The binder covers a mostly polar face of 2-iminobutanoate/2-iminopropanoate deaminase from Pseudomonadota, where helices and their adjoining loops present a mixture of acidic and basic side chains. It is a minibinder of 83 residues that lays two helices across this surface. All the structures and binding effects described here are computed, and none is measured.

Target sequence: MSSTIFHTVAAAAPAPVSARYSHAVEADGWLHVTGQLPVDPERPDAPLPGDITAQARLCFDNLKRIVSHARYALDDTVFVRIYLRDFDADFAAFNRVYDAYFDDPQRLPSRTTVGVSRLGRDARVEVDIVLFSREKRATASQPHT

Starting binder: NKIEEIEESAAETEGVIEREYARSVERNTKRYLALKNSPQGTDAQMARVLEIMEINAESAGAVMGTDMKATGKQLAKAVKEAQ

Modelled complex:
Amino acid sequence: MSSTIFHTVAAAAPAPVSARYSHAVEADGWLHVTGQLPVDPERPDAPLPGDITAQARLCFDNLKRIVSHARYALDDTVFVRIYLRDFDADFAAFNRVYDAYFDDPQRLPSRTTVGVSRLGRDARVEVDIVLFSREKRATASQPHT
Amino acid sequence: NKIEEIEESAAETEGVIEREYARSVERNTKRYLALKNSPQGTDAQMARVLEIMEINAESAGAVMGTDMKATGKQLAKAVKEAQ
């Protein structure tokens, strides 16, 4: 029988010490990843980068750290949700970064992008993702040997 | 032995990032050459592919804790100069 795995990844973007959530939850080949703010996990209290390009890169690198710890690749992403504090100002520059991180036109994830009035730490962007892996699905449905 | 388990887990995680990076290099090299060989390929399109390759190298380096900025520039230059 497969089980649900609740991942905490110390090397990823830091979870707030008092926050009650997992970095990611895995079941049956699916991985749901908590929204990532552009926080440097090595310097969690430092001011966020000032520009959307640097913030977006941190978000995606934090996502890479979390998913690789769970043995997924960002290429396994099937859905991306993007929250922009300043939609009109940042949409084009954000997409330029996004295109580098999802650079396979045959495997583009589904996507929702919305404007929001405010994000944690007054970030310009937050990103969450859902992944699916056939290899993880096959392993999850078999006894561990 | 806990130390061996930690080292093996770190190596497996690094392997995921390295394989993902290698796939990206292959895709973008092919994309660059296709644009170069197309009558419709533009200098702007080709420059953008090289920029993506540099971003991907820097991202892989950031996640693995290594500096790959020079590596990305050297790769982009090599792809640009390929026949």

The binder's first helix runs past the target's Ser68, Arg71, Asp75 and Asp103, and its second past Arg57, Asp61, Lys64, Arg65 and the stretch from Arg96 to Tyr101. Each round makes substitutions in the baseline, the best design so far.

## Round 1: E12V and E58Q

The binder's Glu12 forms a salt bridge with target Arg71, and its Glu58 another with target Arg57. With both charges removed, predicted affinity is essentially unchanged, and the baseline stays. Val12 still rests against Arg71, Gln58 hydrogen-bonds to Arg57, and new hydrogen bonds appear elsewhere, which may offset the loss.

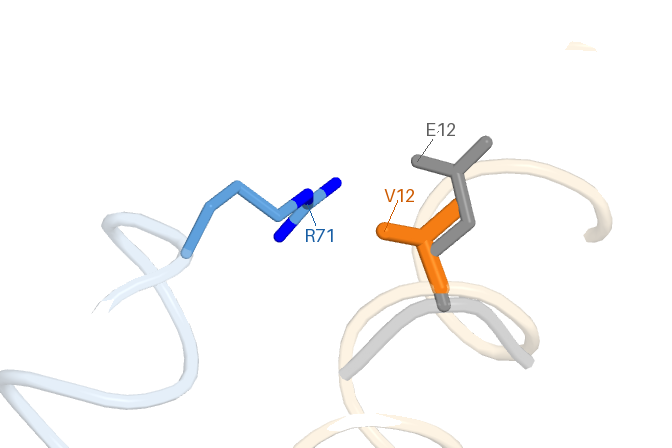
E12V beside target Arg71, with the old side chain in gray, the new one in orange and target residues in blue. Dashes in these pictures mark polar contacts in a single prediction; the description keeps to bonds found in a majority of the models.

## Round 2: S59T

Ser59, on the binder's second helix, hydrogen-bonds to the target's Asp61 and Lys64 and sits against Tyr101. The threonine version ranks far worse. It touches Lys64 and hydrogen-bonds to Tyr101, but serine's hydrogen bonds are gone. The site probably has little room for anything larger than serine.

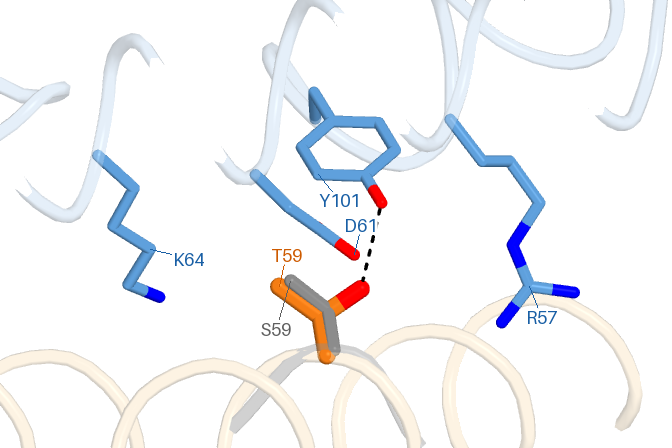
S59T among target Arg57, Asp61, Lys64 and Tyr101.

## Round 3: R48A

Arg48, on the same helix, lies along target Arg96 and hydrogen-bonds to its backbone. Trimming it to alanine makes the design much less likely to bind, by the model. Ala48 has no lasting contact, which suggests that this position needs a side chain long enough to reach the target.

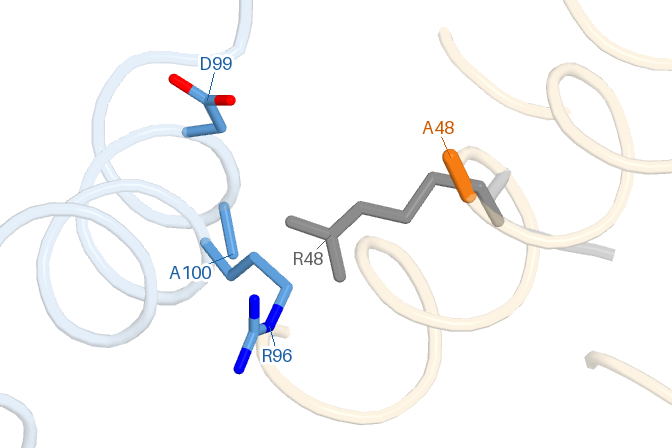
R48A near target Arg96, Asp99 and Ala100.

## Round 4: I55V and S59M

The binder's Ile55 packs against target Arg57 and Ala100, a turn away from Ser59 and its hydrogen bonds to Asp61 and Lys64. Predicted affinity decreases sharply when both are replaced. The complex cannot be placed reliably, so there are no new contacts to read. Crowding by methionine would fit round 2, but this pair does not separate the substitutions.

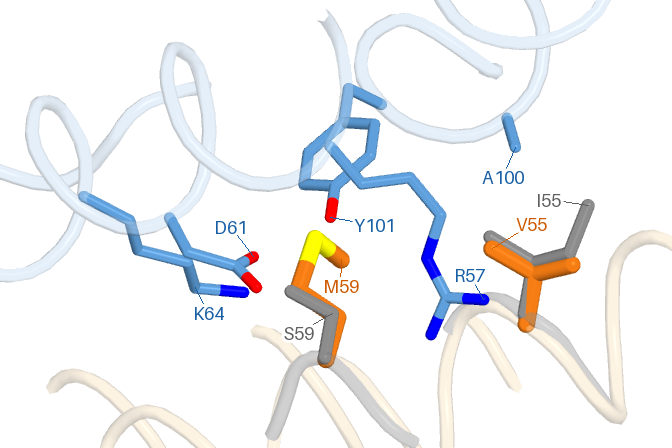
S59M and I55V with target Arg57, Asp61, Lys64, Ala100 and Tyr101.

## Round 5: E20M

Glu20, on the binder's first helix, hydrogen-bonds to the backbone of target Leu74 and Asp75, despite lying close to the latter's negative charge. Methionine here ranks worse. It packs against Ala73 and Leu74 without those hydrogen bonds, which seem to be worth more than relief from the repulsion.

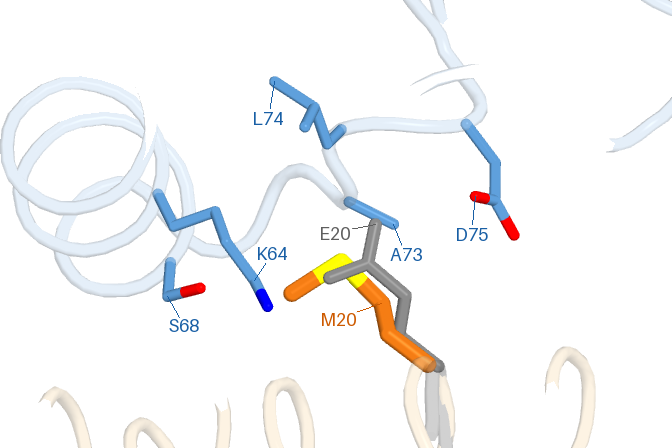
E20M with target Lys64, Ser68, Ala73, Leu74 and Asp75.

## Round 6: E20W

The same backbone-binding glutamate now becomes tryptophan. Predicted affinity decreases steeply. Trp20 leans on target Lys64 and leaves Leu74 and Asp75 altogether. Like methionine, it cannot replace the carboxylate as an acceptor, and its bulk probably adds to the cost.

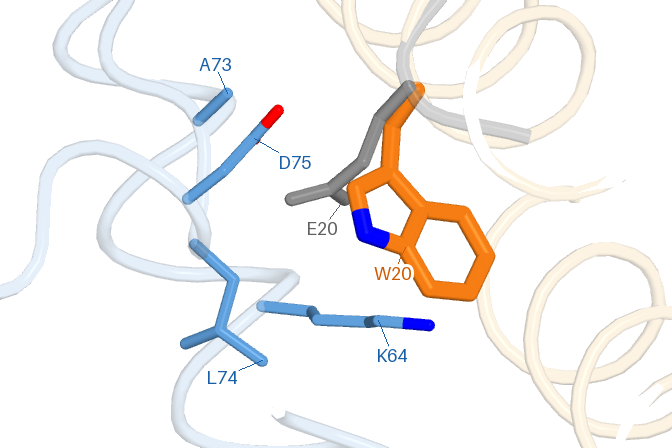
E20W with target Lys64, Ala73, Leu74 and Asp75.

## Round 7: T71Y

The binder's Thr71 lies on the second helix and has no persistent contact with the target. With tyrosine there, the design ranks better and becomes the baseline. Tyr71 makes no steady contact either, and binder Ser24 loses its hydrogen bond to target Asp103, so the contacts do not explain the gain. An effect on the binder's own fold is possible.

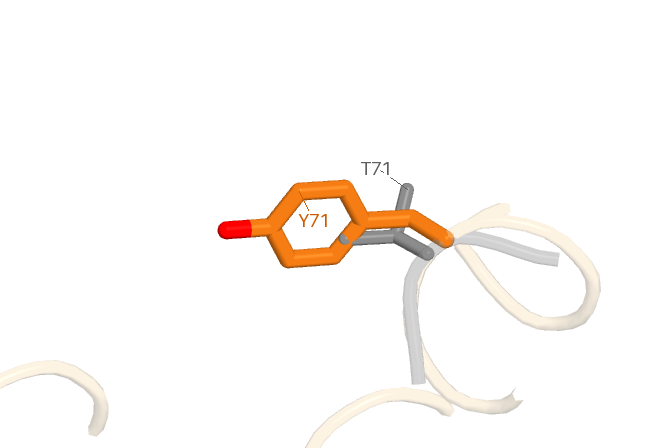
T71Y, with no target residue close enough to be drawn.

## Round 8: T66S

Thr66, also on the binder's second helix, has no stable hold on the target in this baseline. Serine leaves the design about as likely to bind, by the model, and is not kept. Ser66 hydrogen-bonds to target Arg65 and binder Lys69 pairs with target Glu42, while binder Ala62 loses its backbone bond to Arg65. These shifts may roughly cancel.

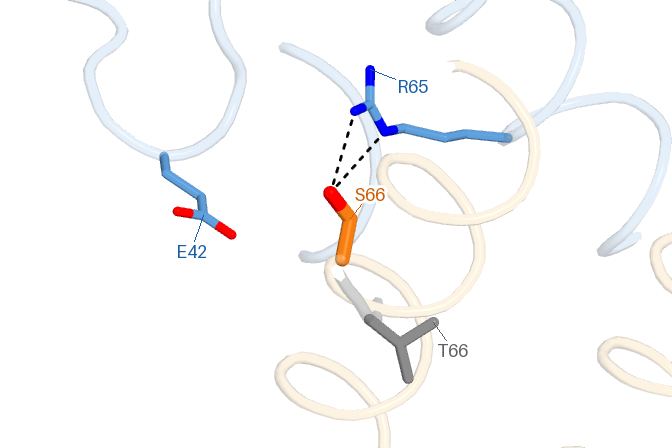
T66S near target Glu42 and Arg65, with the old binder laid onto the new pose.

## Round 9: R31D and R48E

In the current baseline, the binder's Arg31 hydrogen-bonds to the backbone of target Asp103, and Arg48 to that of Arg96. Reversing both charges ranks far worse. Asp31 loses contact, and Glu48 gives up Arg96 and sits near the like charge of target Asp99. Lost contacts and repulsion are plausible causes, though neither substitution is isolated.

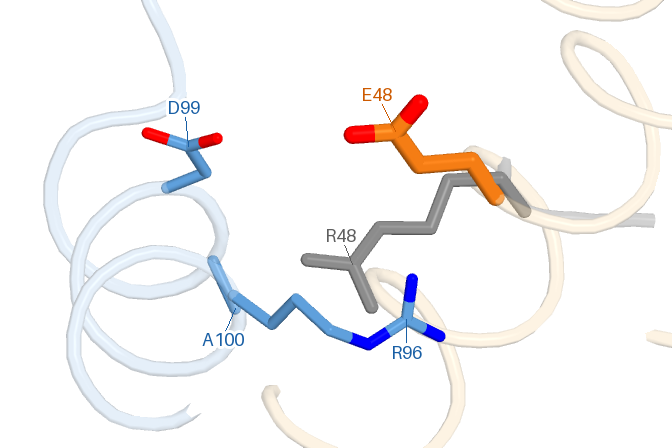
R48E near target Arg96, Asp99 and Ala100.

## Round 10: S9D and D67K

Neither Ser9 on the binder's first helix nor Asp67 on its second engages the target consistently. Predicted affinity increases with the pair of substitutions, and both are carried forward. Asp9 forms a salt bridge with target Arg71, while Lys67 lies along Arg65 and hydrogen-bonds to its backbone. Binder Thr66 also picks up hydrogen bonds to Glu42 and Arg65. A wider polar interface is the likely reason, but the credit cannot be divided.

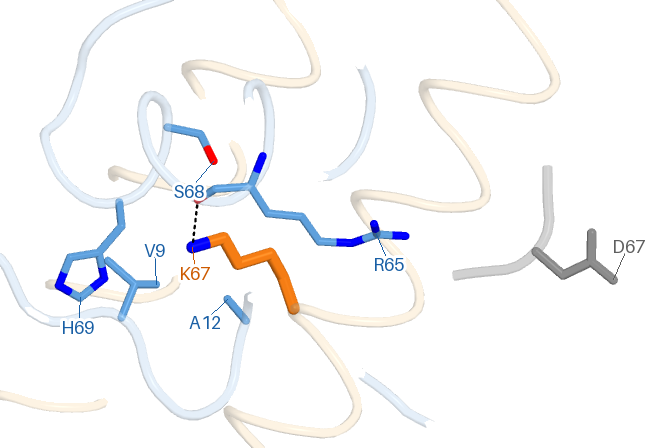
D67K with target Val9, Ala12, Arg65, Ser68 and His69, the old binder laid onto the new pose.

## Round 11: I55V

The binder's Ile55, now touching target Arg57, Ala100 and Tyr101, is shortened on its own. The ranking barely moves, so isoleucine stays. Val55 loses Arg57 but keeps Ala100 and Tyr101, apparently enough packing. This points toward S59M as the problem in round 4, although the baseline has since changed.

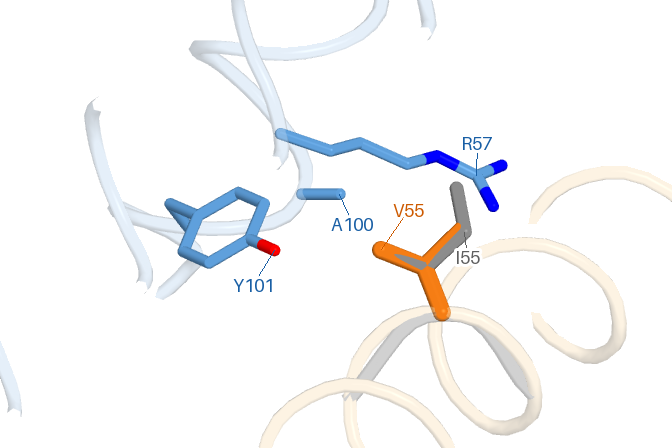
I55V against target Arg57, Ala100 and Tyr101.

## Round 12: R31K

Lysine replaces binder Arg31, which hydrogen-bonds to the backbone of target Asp103. Predicted affinity holds about level, and the baseline is unchanged. Lys31 makes no regular contact, so that bond looks dispensable, at least while the positive charge remains.

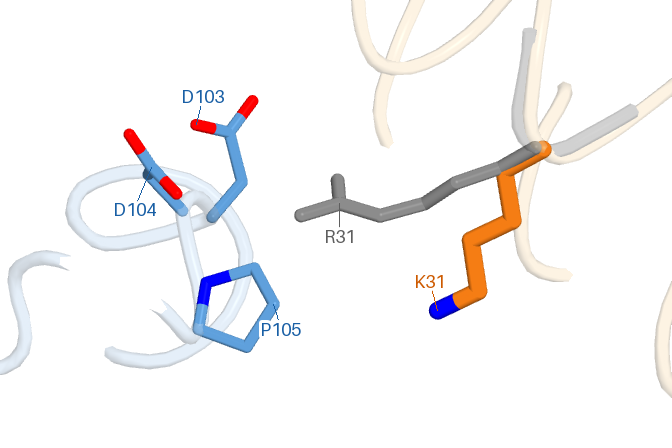
R31K near target Asp103, Asp104 and Pro105.

## Round 13: S24A

The binder's Ser24 again hydrogen-bonds to target Asp103 in this baseline. Without its hydroxyl, the design ranks about the same, and serine is retained. Ala24 does not engage the target, and binder Asn56 also lets go of Asp103. Binder Arg27 and Asn28 still hold that aspartate, which may explain the tolerance.

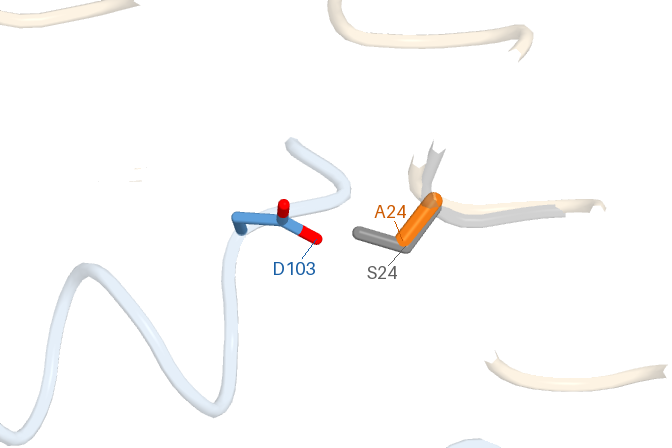
S24A beside target Asp103.

## Round 14: T13D

Thr13, on the binder's first helix, rests against target Ser68. Aspartate makes the design more likely to bind, by the model, and joins the baseline. Asp13 packs against Ser68 and His69 and hydrogen-bonds to the serine and to the histidine's backbone. A short carboxylate seems well suited to turning a simple touch into a specific polar contact.

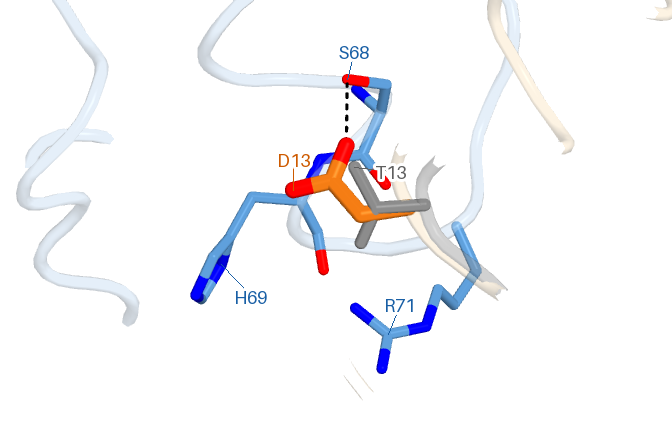
T13D with target Ser68, His69 and Arg71.

## Round 15: V63H

Val63, on the binder's second helix, nestles against target Asp61, Lys64 and Arg65. A large decrease in predicted affinity follows the change to histidine. His63 keeps Lys64 and Arg65 but loses Asp61. On the other helix, Asp13 gives up Ser68 and the His69 backbone and pairs with target Arg71, suggesting that the larger ring disturbs the seating of both helices.

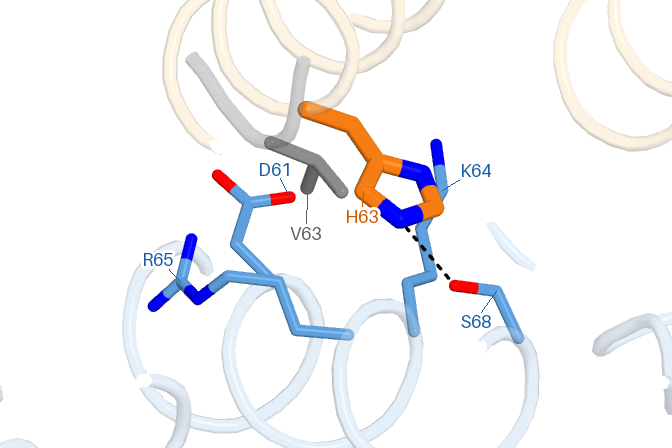
V63H with target Asp61, Lys64, Arg65 and Ser68.

## Round 16: E12D and R48Y

The binder's Glu12 pairs with target Arg71, while Arg48 holds target Arg96 despite their like charges. The double substitution ranks no better or worse, and is not adopted. Asp12 touches Arg71 without the salt bridge, and Tyr48 packs against and hydrogen-bonds to target Asp99. Unlike alanine, tyrosine reaches the surface and seems able to stand in for arginine, though the two substitutions could mask each other.

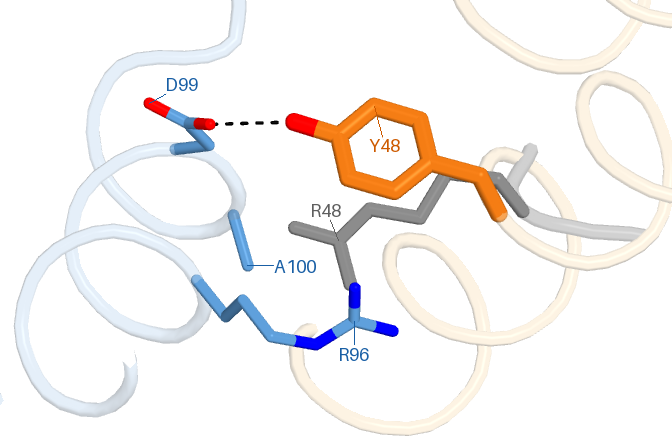
R48Y near target Arg96, Asp99 and Ala100.

## What the predictions favor

The best design is the one from round 14, carrying S9D, T13D, D67K and T71Y. It ranks far better than the start, and its interface is predicted with confidence.

Final binder: NKIEEIEEDAAEDEGVIEREYARSVERNTKRYLALKNSPQGTDAQMARVLEIMEINAESAGAVMGTKMKAYGKQLAKAVKEAQ

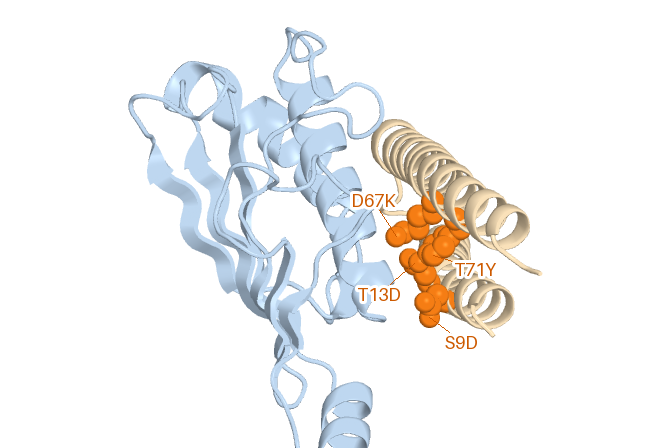
The whole final complex, with the target in pale blue, the binder in pale orange and side chains that differ from the start as orange spheres.

On the binder's first helix, the predictions favor carboxylates that can reach the target's backbone: Asp13 at Ser68 and His69, and Glu20 at Leu74 and Asp75. Hydrophobic replacements for Glu20 are best avoided. On the second helix, they favor small side chains where the fit appears tight, with Ser59 at the target's Asp61 and Lys64, and Val63 against these and Arg65. Every enlargement tried at either position belongs to a design that ranks far worse.

Binder position 48 appears to need a long hydrogen-bond donor, arginine or perhaps tyrosine, to reach target Arg96 or Asp99. Alanine is disfavored there, and an acid probably is too. Position 55 accepts isoleucine or valine over target Ala100, and the individual polar contacts at binder positions 12, 24, 31 and 58 look negotiable.

Around that core, the model favors binder Asp9 and Lys67 as a pair, facing target Arg71 and Arg65 respectively, along with binder Tyr71, whose benefit the interface contacts leave unexplained.